User: My target is the FlgN protein from Lactobacillales.

Target sequence: MTEREFERQLQRFFRLLVKEKEYLIKGQGEKLIELVEKKEGFVPVIESYEGNLTDKCRELIQQIQRQQQENLLLTEQALSYQKTLMDAVKDNIQPAANTYSKYTEKATVQTAIIDQKI

Starting minibinder: MTIESILKLAQDSLALAQEVLAILKGKLAKYQNEGNIKKSKETEKLIAIVEDIIANFEAMIPIIKKKMKIQKL

Here is the predicted structure of the unmutated complex.
Amino acid sequence: MTEREFERQLQRFFRLLVKEKEYLIKGQGEKLIELVEKKEGFVPVIESYEGNLTDKCRELIQQIQRQQQENLLLTEQALSYQKTLMDAVKDNIQPAANTYSKYTEKATVQTAIIDQKI
Amino acid sequence: MTIESILKLAQDSLALAQEVLAILKGKLAKYQNEGNIKKSKETEKLIAIVEDIIANFEAMIPIIKKKMKIQKL
């Protein structure tokens, strides 16, 4: 693989990371699943490269690292939101000994339905 | 937050969601057996929400594992 070919692979990977950000923000889980296969395809390409790193490749790698960190934060936020929904559902099915379970159930279910479309 | 802690959050949250789903399915069977149509419909809506949440965690876990591998580049 040439330096130019490797640079093009890095650019394609970066564009997938930008799409991943968009899908995380919009809450489009089905499209995130489709990205998993495409991202997995880049792992052997990147691991197999033994050539020199041009200045352009180094810049792309830095952009990739920054976008991965941003996507990692967005991933954590999406998971924490989903966990908050699960905690609220769990509280709704607990015995009546829980304080304000009726109030929590109604508010949480409505919020979960609305935010699913994000 | 480290990527390892994010993976742990996702795996623990999936296990919680599966536990809650099992509880909800038990409650649905109870309400259906009692003829409680209102509670049965409410429980079905919660099951659908939890099933969607489970699907989201199942989709995110491979992505997080991939990030762990790529981060070493």

Where does the binder sit?

Model: Its two helices lie against a mostly helical site, where hydrophobic patches are bordered by charged and polar side chains. All structures and binding effects here are computed estimates, presumably reasonable but not measured.

User: My colleague thinks A59L binds more poorly than the starting design. Is that true?

Model: No, it is predicted to bind more strongly, and it becomes the running best. In the binder's second helix, alanine touches only target I33, while leucine also reaches G29. The larger side chain probably fills space left open by that glycine.

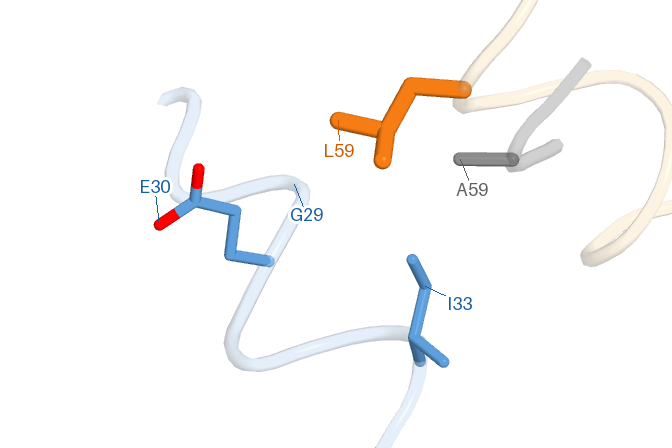
A59L beside target G29, E30 and I33, with the old side chain gray, the new one orange and target residues blue. Throughout, dashed lines are the polar contacts of just the one model drawn; some don't hold up in repeat predictions, and the text doesn't count them.

User: What's the binding outcome of adding M1P?

Model: A predicted improvement, so it is carried forward. At the binder's N-terminus, methionine rests on target L72, L73 and E76, and proline keeps the latter two. The contacts don't explain the gain, though proline's rigidity may steady the start of the helix.

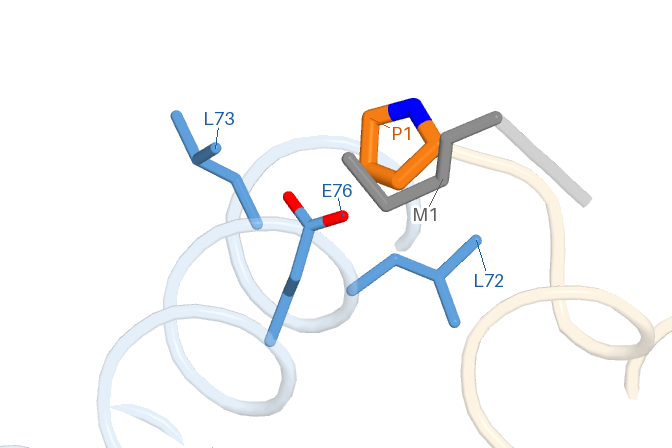
M1P with target L72, L73 and E76.

User: Hypothetically, would V50L+F57T+Q71I make binding worse or better?

Model: Worse, by prediction. Along the second helix, L50 keeps target M86 but loses V89, and I71 settles against Q68. T57 trades phenylalanine's packing against target L79 and Q82 for a hydrogen bond to Q82. Losing that hydrophobic cover may matter, but no mutation is isolated.

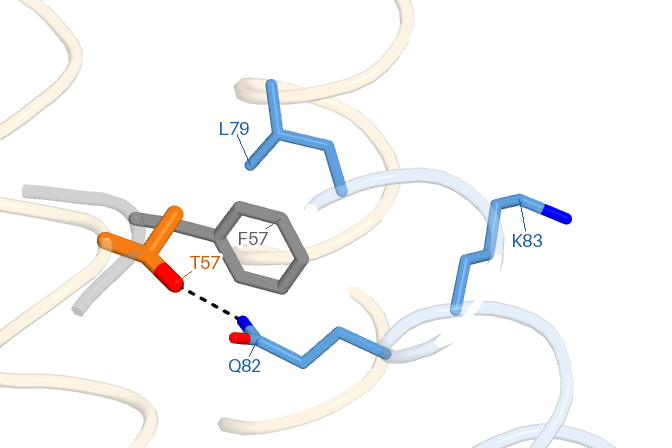
F57T with target L79, Q82 and K83.

User: Before I put P1Y+E42W+I63L on the order sheet, does it hurt binding?

Model: Yes, predicted binding suffers badly. Y1 keeps proline's partners. In the second helix, W42 leaves target A112 and D115 and only grazes N92, while L63 adds target V36 to L32 and I33. Binder M60 loses target L32, but these shifts don't readily explain so large a drop.

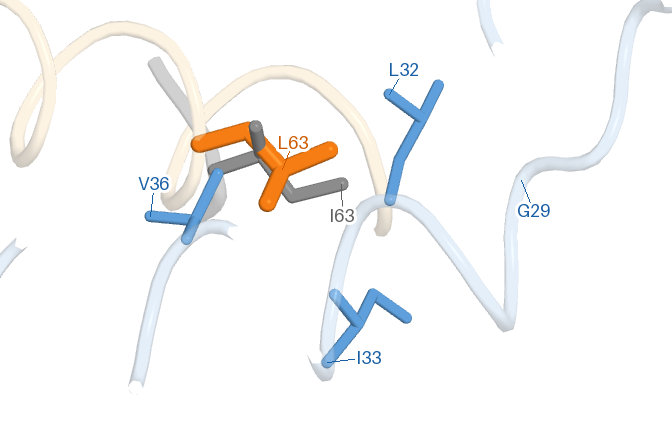
I63L with target L32, I33 and V36.

User: Rate L16F+F57M+I70R as a modification to binding.

Model: Harmful, most likely, according to the prediction. Binder F16, in the first helix, and M57 keep their predecessors' partners. R70, late in the second, leaves target F13, K39 and E40 for V43. Binder V20, M60 and K66 also lose packing, so the cost may be spread out.

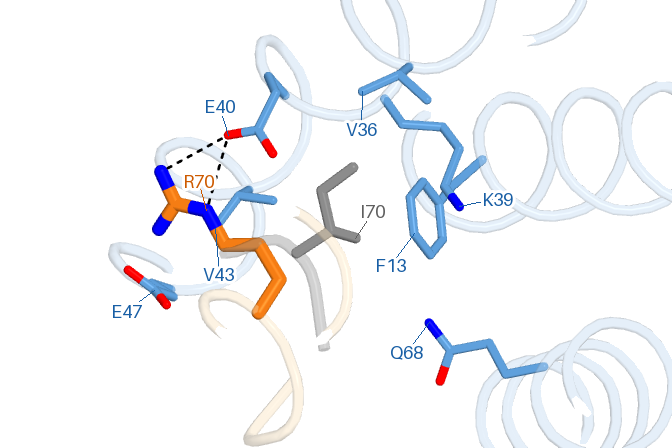
I70R with target F13, K39, E40 and V43.

User: My colleague expects P1W to bind more poorly than the running best. Do you agree?

Model: Yes, it is predicted to bind far more poorly. Proline touches target L73 and E76, whereas tryptophan holds only E76. A bulky aromatic ring seems ill suited to this terminus, which would also fit the design containing P1Y.

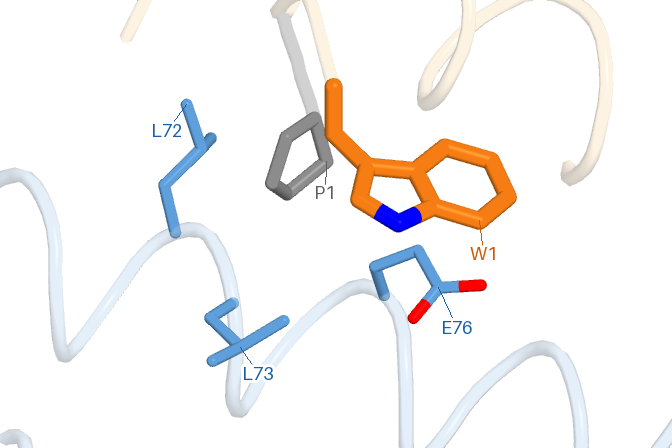
P1W with target L72, L73 and E76.

User: What's the binding outcome of K39Y on the binder?

Model: No meaningful shift is predicted, so the running best stands. This second-helix lysine lies against target D115 and hydrogen bonds to its backbone, while tyrosine finds no lasting partner. That link to the target's tail appears dispensable.

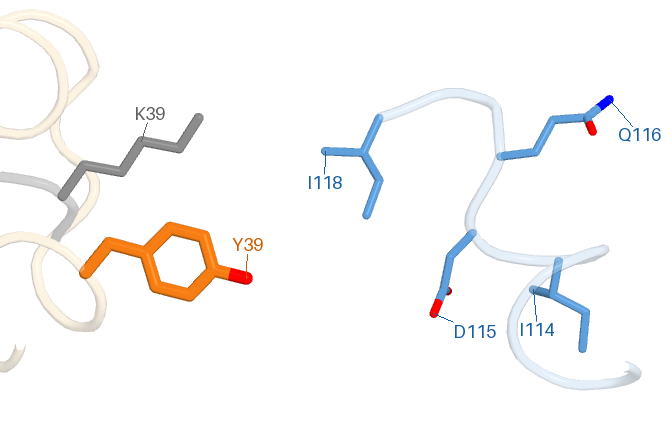
Binder K39Y with target D115 and Q116.

User: Would K27Y+K30R+K39R, hypothetically, make the binder worse or better?

Model: Neither, as modelled. In the first helix, Y27 gives up lysine's hydrogen bond to target Q116 and just brushes I93, while position 30 remains marginal. Binder R39 loses target D115. These lysines probably gain little from touching the tail.

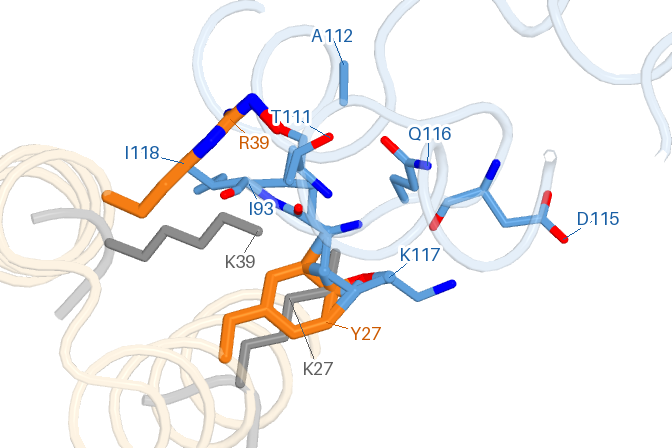
Binder K27Y+K39R with target I93, D115 and Q116.

User: Before I order K30I, does it hurt binding?

Model: No, it is expected to be essentially neutral. Lysine only skims target Q116 and I118, and isoleucine makes no stable contact, so there seems little to lose.

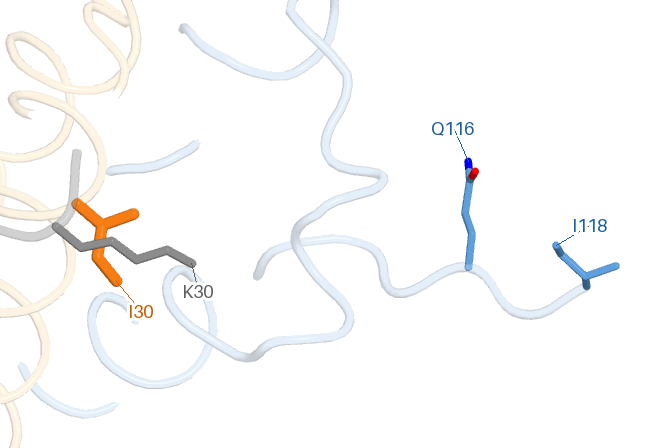
K30I with target Q116 and I118.

User: How would you rate I53F?

Model: Most likely neutral, going by the prediction. Midway along the second helix, isoleucine meets target L85 and M86, while phenylalanine meets Q82, M86 and I113. Binder N56 loses its hydrogen bond to target Q82, so gains and losses may cancel.

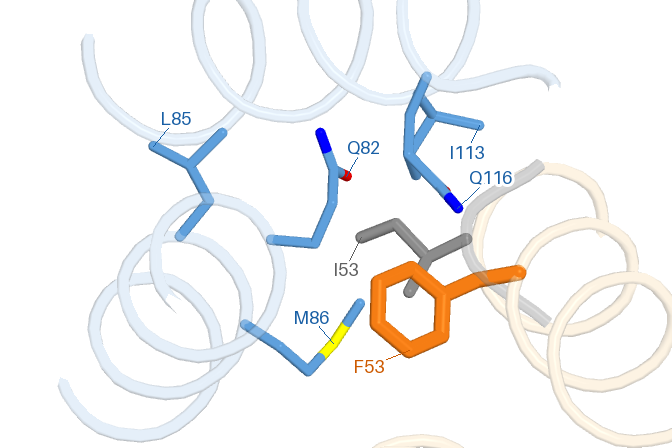
I53F with target Q82, L85, M86 and I113.

User: Is it true, as my colleague thinks, that I70K weakens binding?

Model: No, predicted binding is comparable. Isoleucine sits against target F13, K39 and E40, and lysine against E40 and V43. Its long carbon chain may supply substitute packing, with its charge tolerated beside the glutamate.

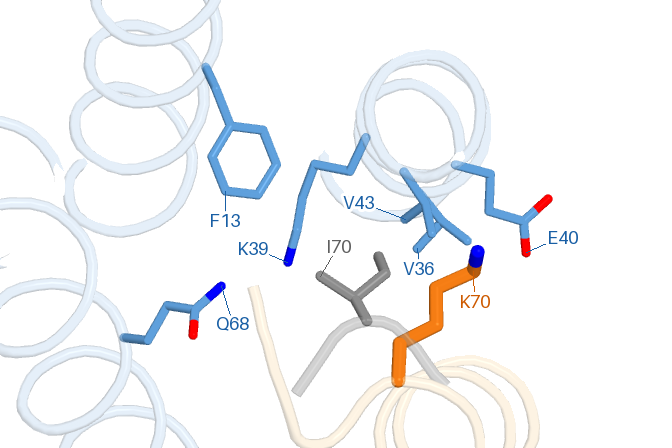
I70K with target F13, K39, E40 and V43.

User: What does E42M+M60L+K67R do to binding?

Model: It brings a large predicted reduction. Binder M42 loses target A112, and L60 keeps target L79 but loses L32. R67 retains lysine's salt bridge to target E20 and hydrogen bond to T75, and adds N71, but sits near the positive K39. Lost packing and repulsion could both contribute.

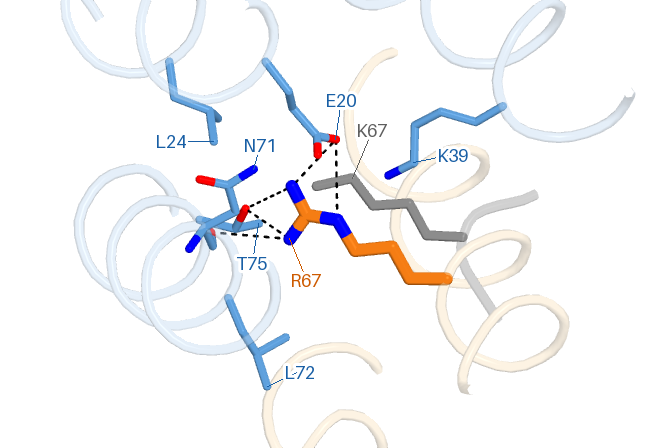
K67R with target E20, K39, N71 and T75.

User: Suppose I make L24D+K66F+L73F. Is binding worse or better?

Model: Worse, the prediction says. Binder position 24 hardly reaches target I93 either way, and at the C-terminus F73 exchanges target V43 for I46 while keeping E47. F66 lies against target K39, E40 and V43 but cannot form lysine's salt bridges to E37 and E40, a plausible cost that this design doesn't isolate.

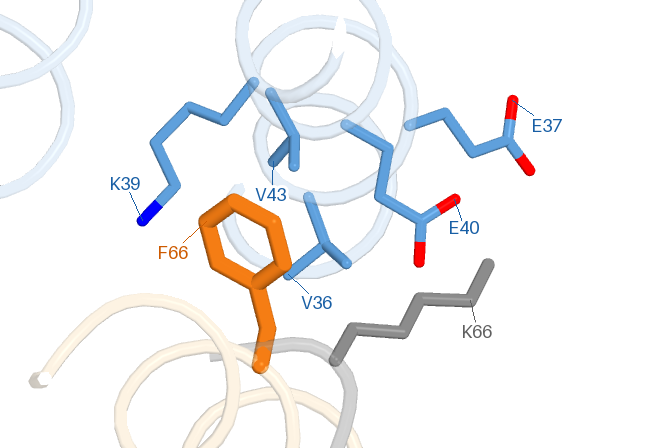
K66F with target E37, K39, E40 and V43.

User: Before K67Q goes on the order sheet, does it hurt binding?

Model: No, it is predicted to help greatly, and it joins A59L and M1P in the running best. Lysine pairs with target E20 and hydrogen bonds to T75, whereas glutamine hydrogen bonds to target K39 and Q68. A neutral amide can accept a bond from K39, which a positive side chain would repel, and that may outweigh the lost salt bridge.

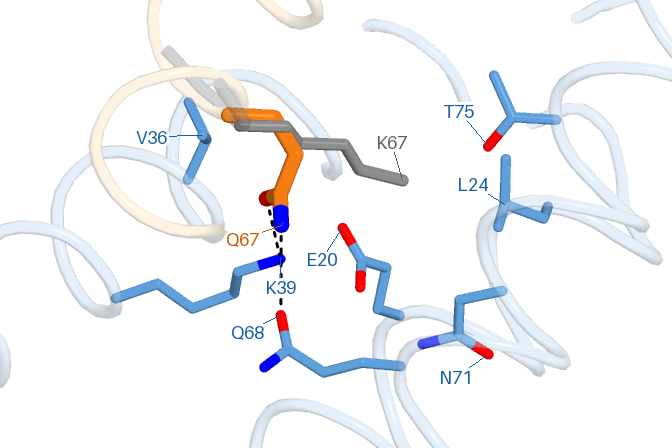
K67Q with target E20, K39, Q68 and T75.

User: Rate I6V+I53H+L73F as a further modification.

Model: Beneficial, most likely, and on that prediction it becomes the running best. Binder V6, in the first helix, keeps target L72 and E76, and F73 keeps V43, I46 and E47. H53 holds target M86 and swaps L85 for Q82, perhaps a good neighbour for a polar ring. No single mutation can take the credit.

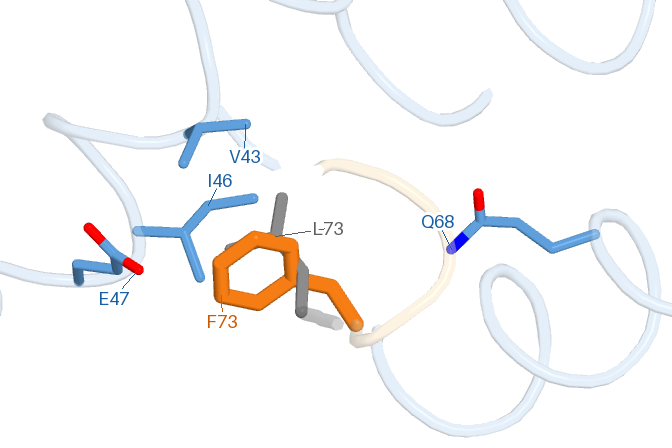
Binder L73F with target V43, I46 and E47.

User: My colleague suspects V20I binds more poorly than the running best. What is your opinion?

Model: Predicted binding is comparable, so valine stays. In the first helix it touches target V89 and K90, while isoleucine touches M86 and K90, apparently an even exchange of hydrophobic partners.

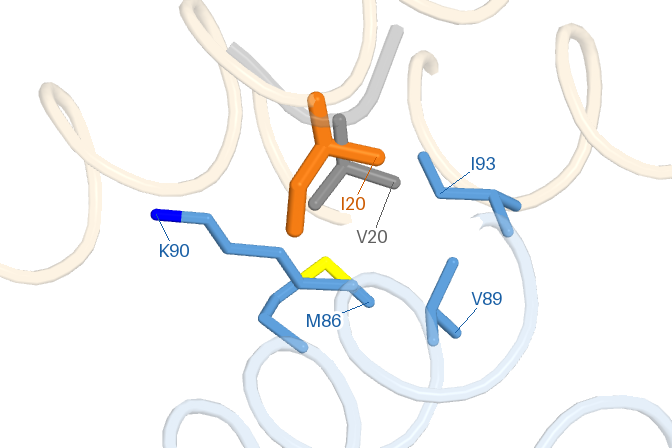
V20I with target M86, V89 and K90.

User: Which design comes out best overall?

Model: M1P+I6V+I53H+A59L+K67Q+L73F, which is predicted to bind far better than the start, with a confidently modelled interface.

Its sequence is: PTIESVLKLAQDSLALAQEVLAILKGKLAKYQNEGNIKKSKETEKLIAIVEDHIANFELMIPIIKKQMKIQKF

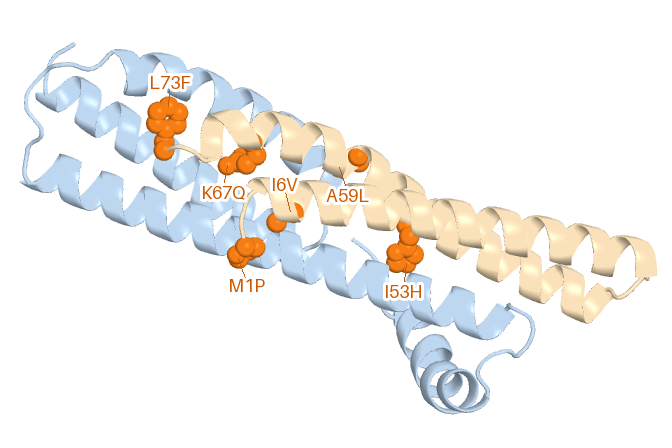
The whole final complex, with the target pale blue, the binder pale orange and side chains that differ from the start as orange spheres.

User: So what does this target want from a binder?

Model: The predictions favor hydrophobic packing along both binder helices. In the first, V6, L9, L16, V20 and I23 follow the target from L72 to I93. In the second, F57 covers target L79 and Q82, while L59, M60 and I63 cover the patch around L32 and I33. Binder I70 and F73 extend the interface to target F13, V43 and I46.

The clearest preferences, each tested alone, are proline at binder position 1, leucine over alanine at 59 and, above all, a neutral, hydrogen-bonding glutamine at 67. Valine at 6, histidine at 53 and phenylalanine at 73 are supported only as a set. Positions 27, 30 and 39 tolerate the changes tried, as does 20.

The predictions argue against a bulky aromatic at position 1. Less directly, since the evidence comes from combined mutations, they favor avoiding arginine at 67 and keeping binder F57 and M60 for packing, along with K66 opposite the target's acidic E37 and E40.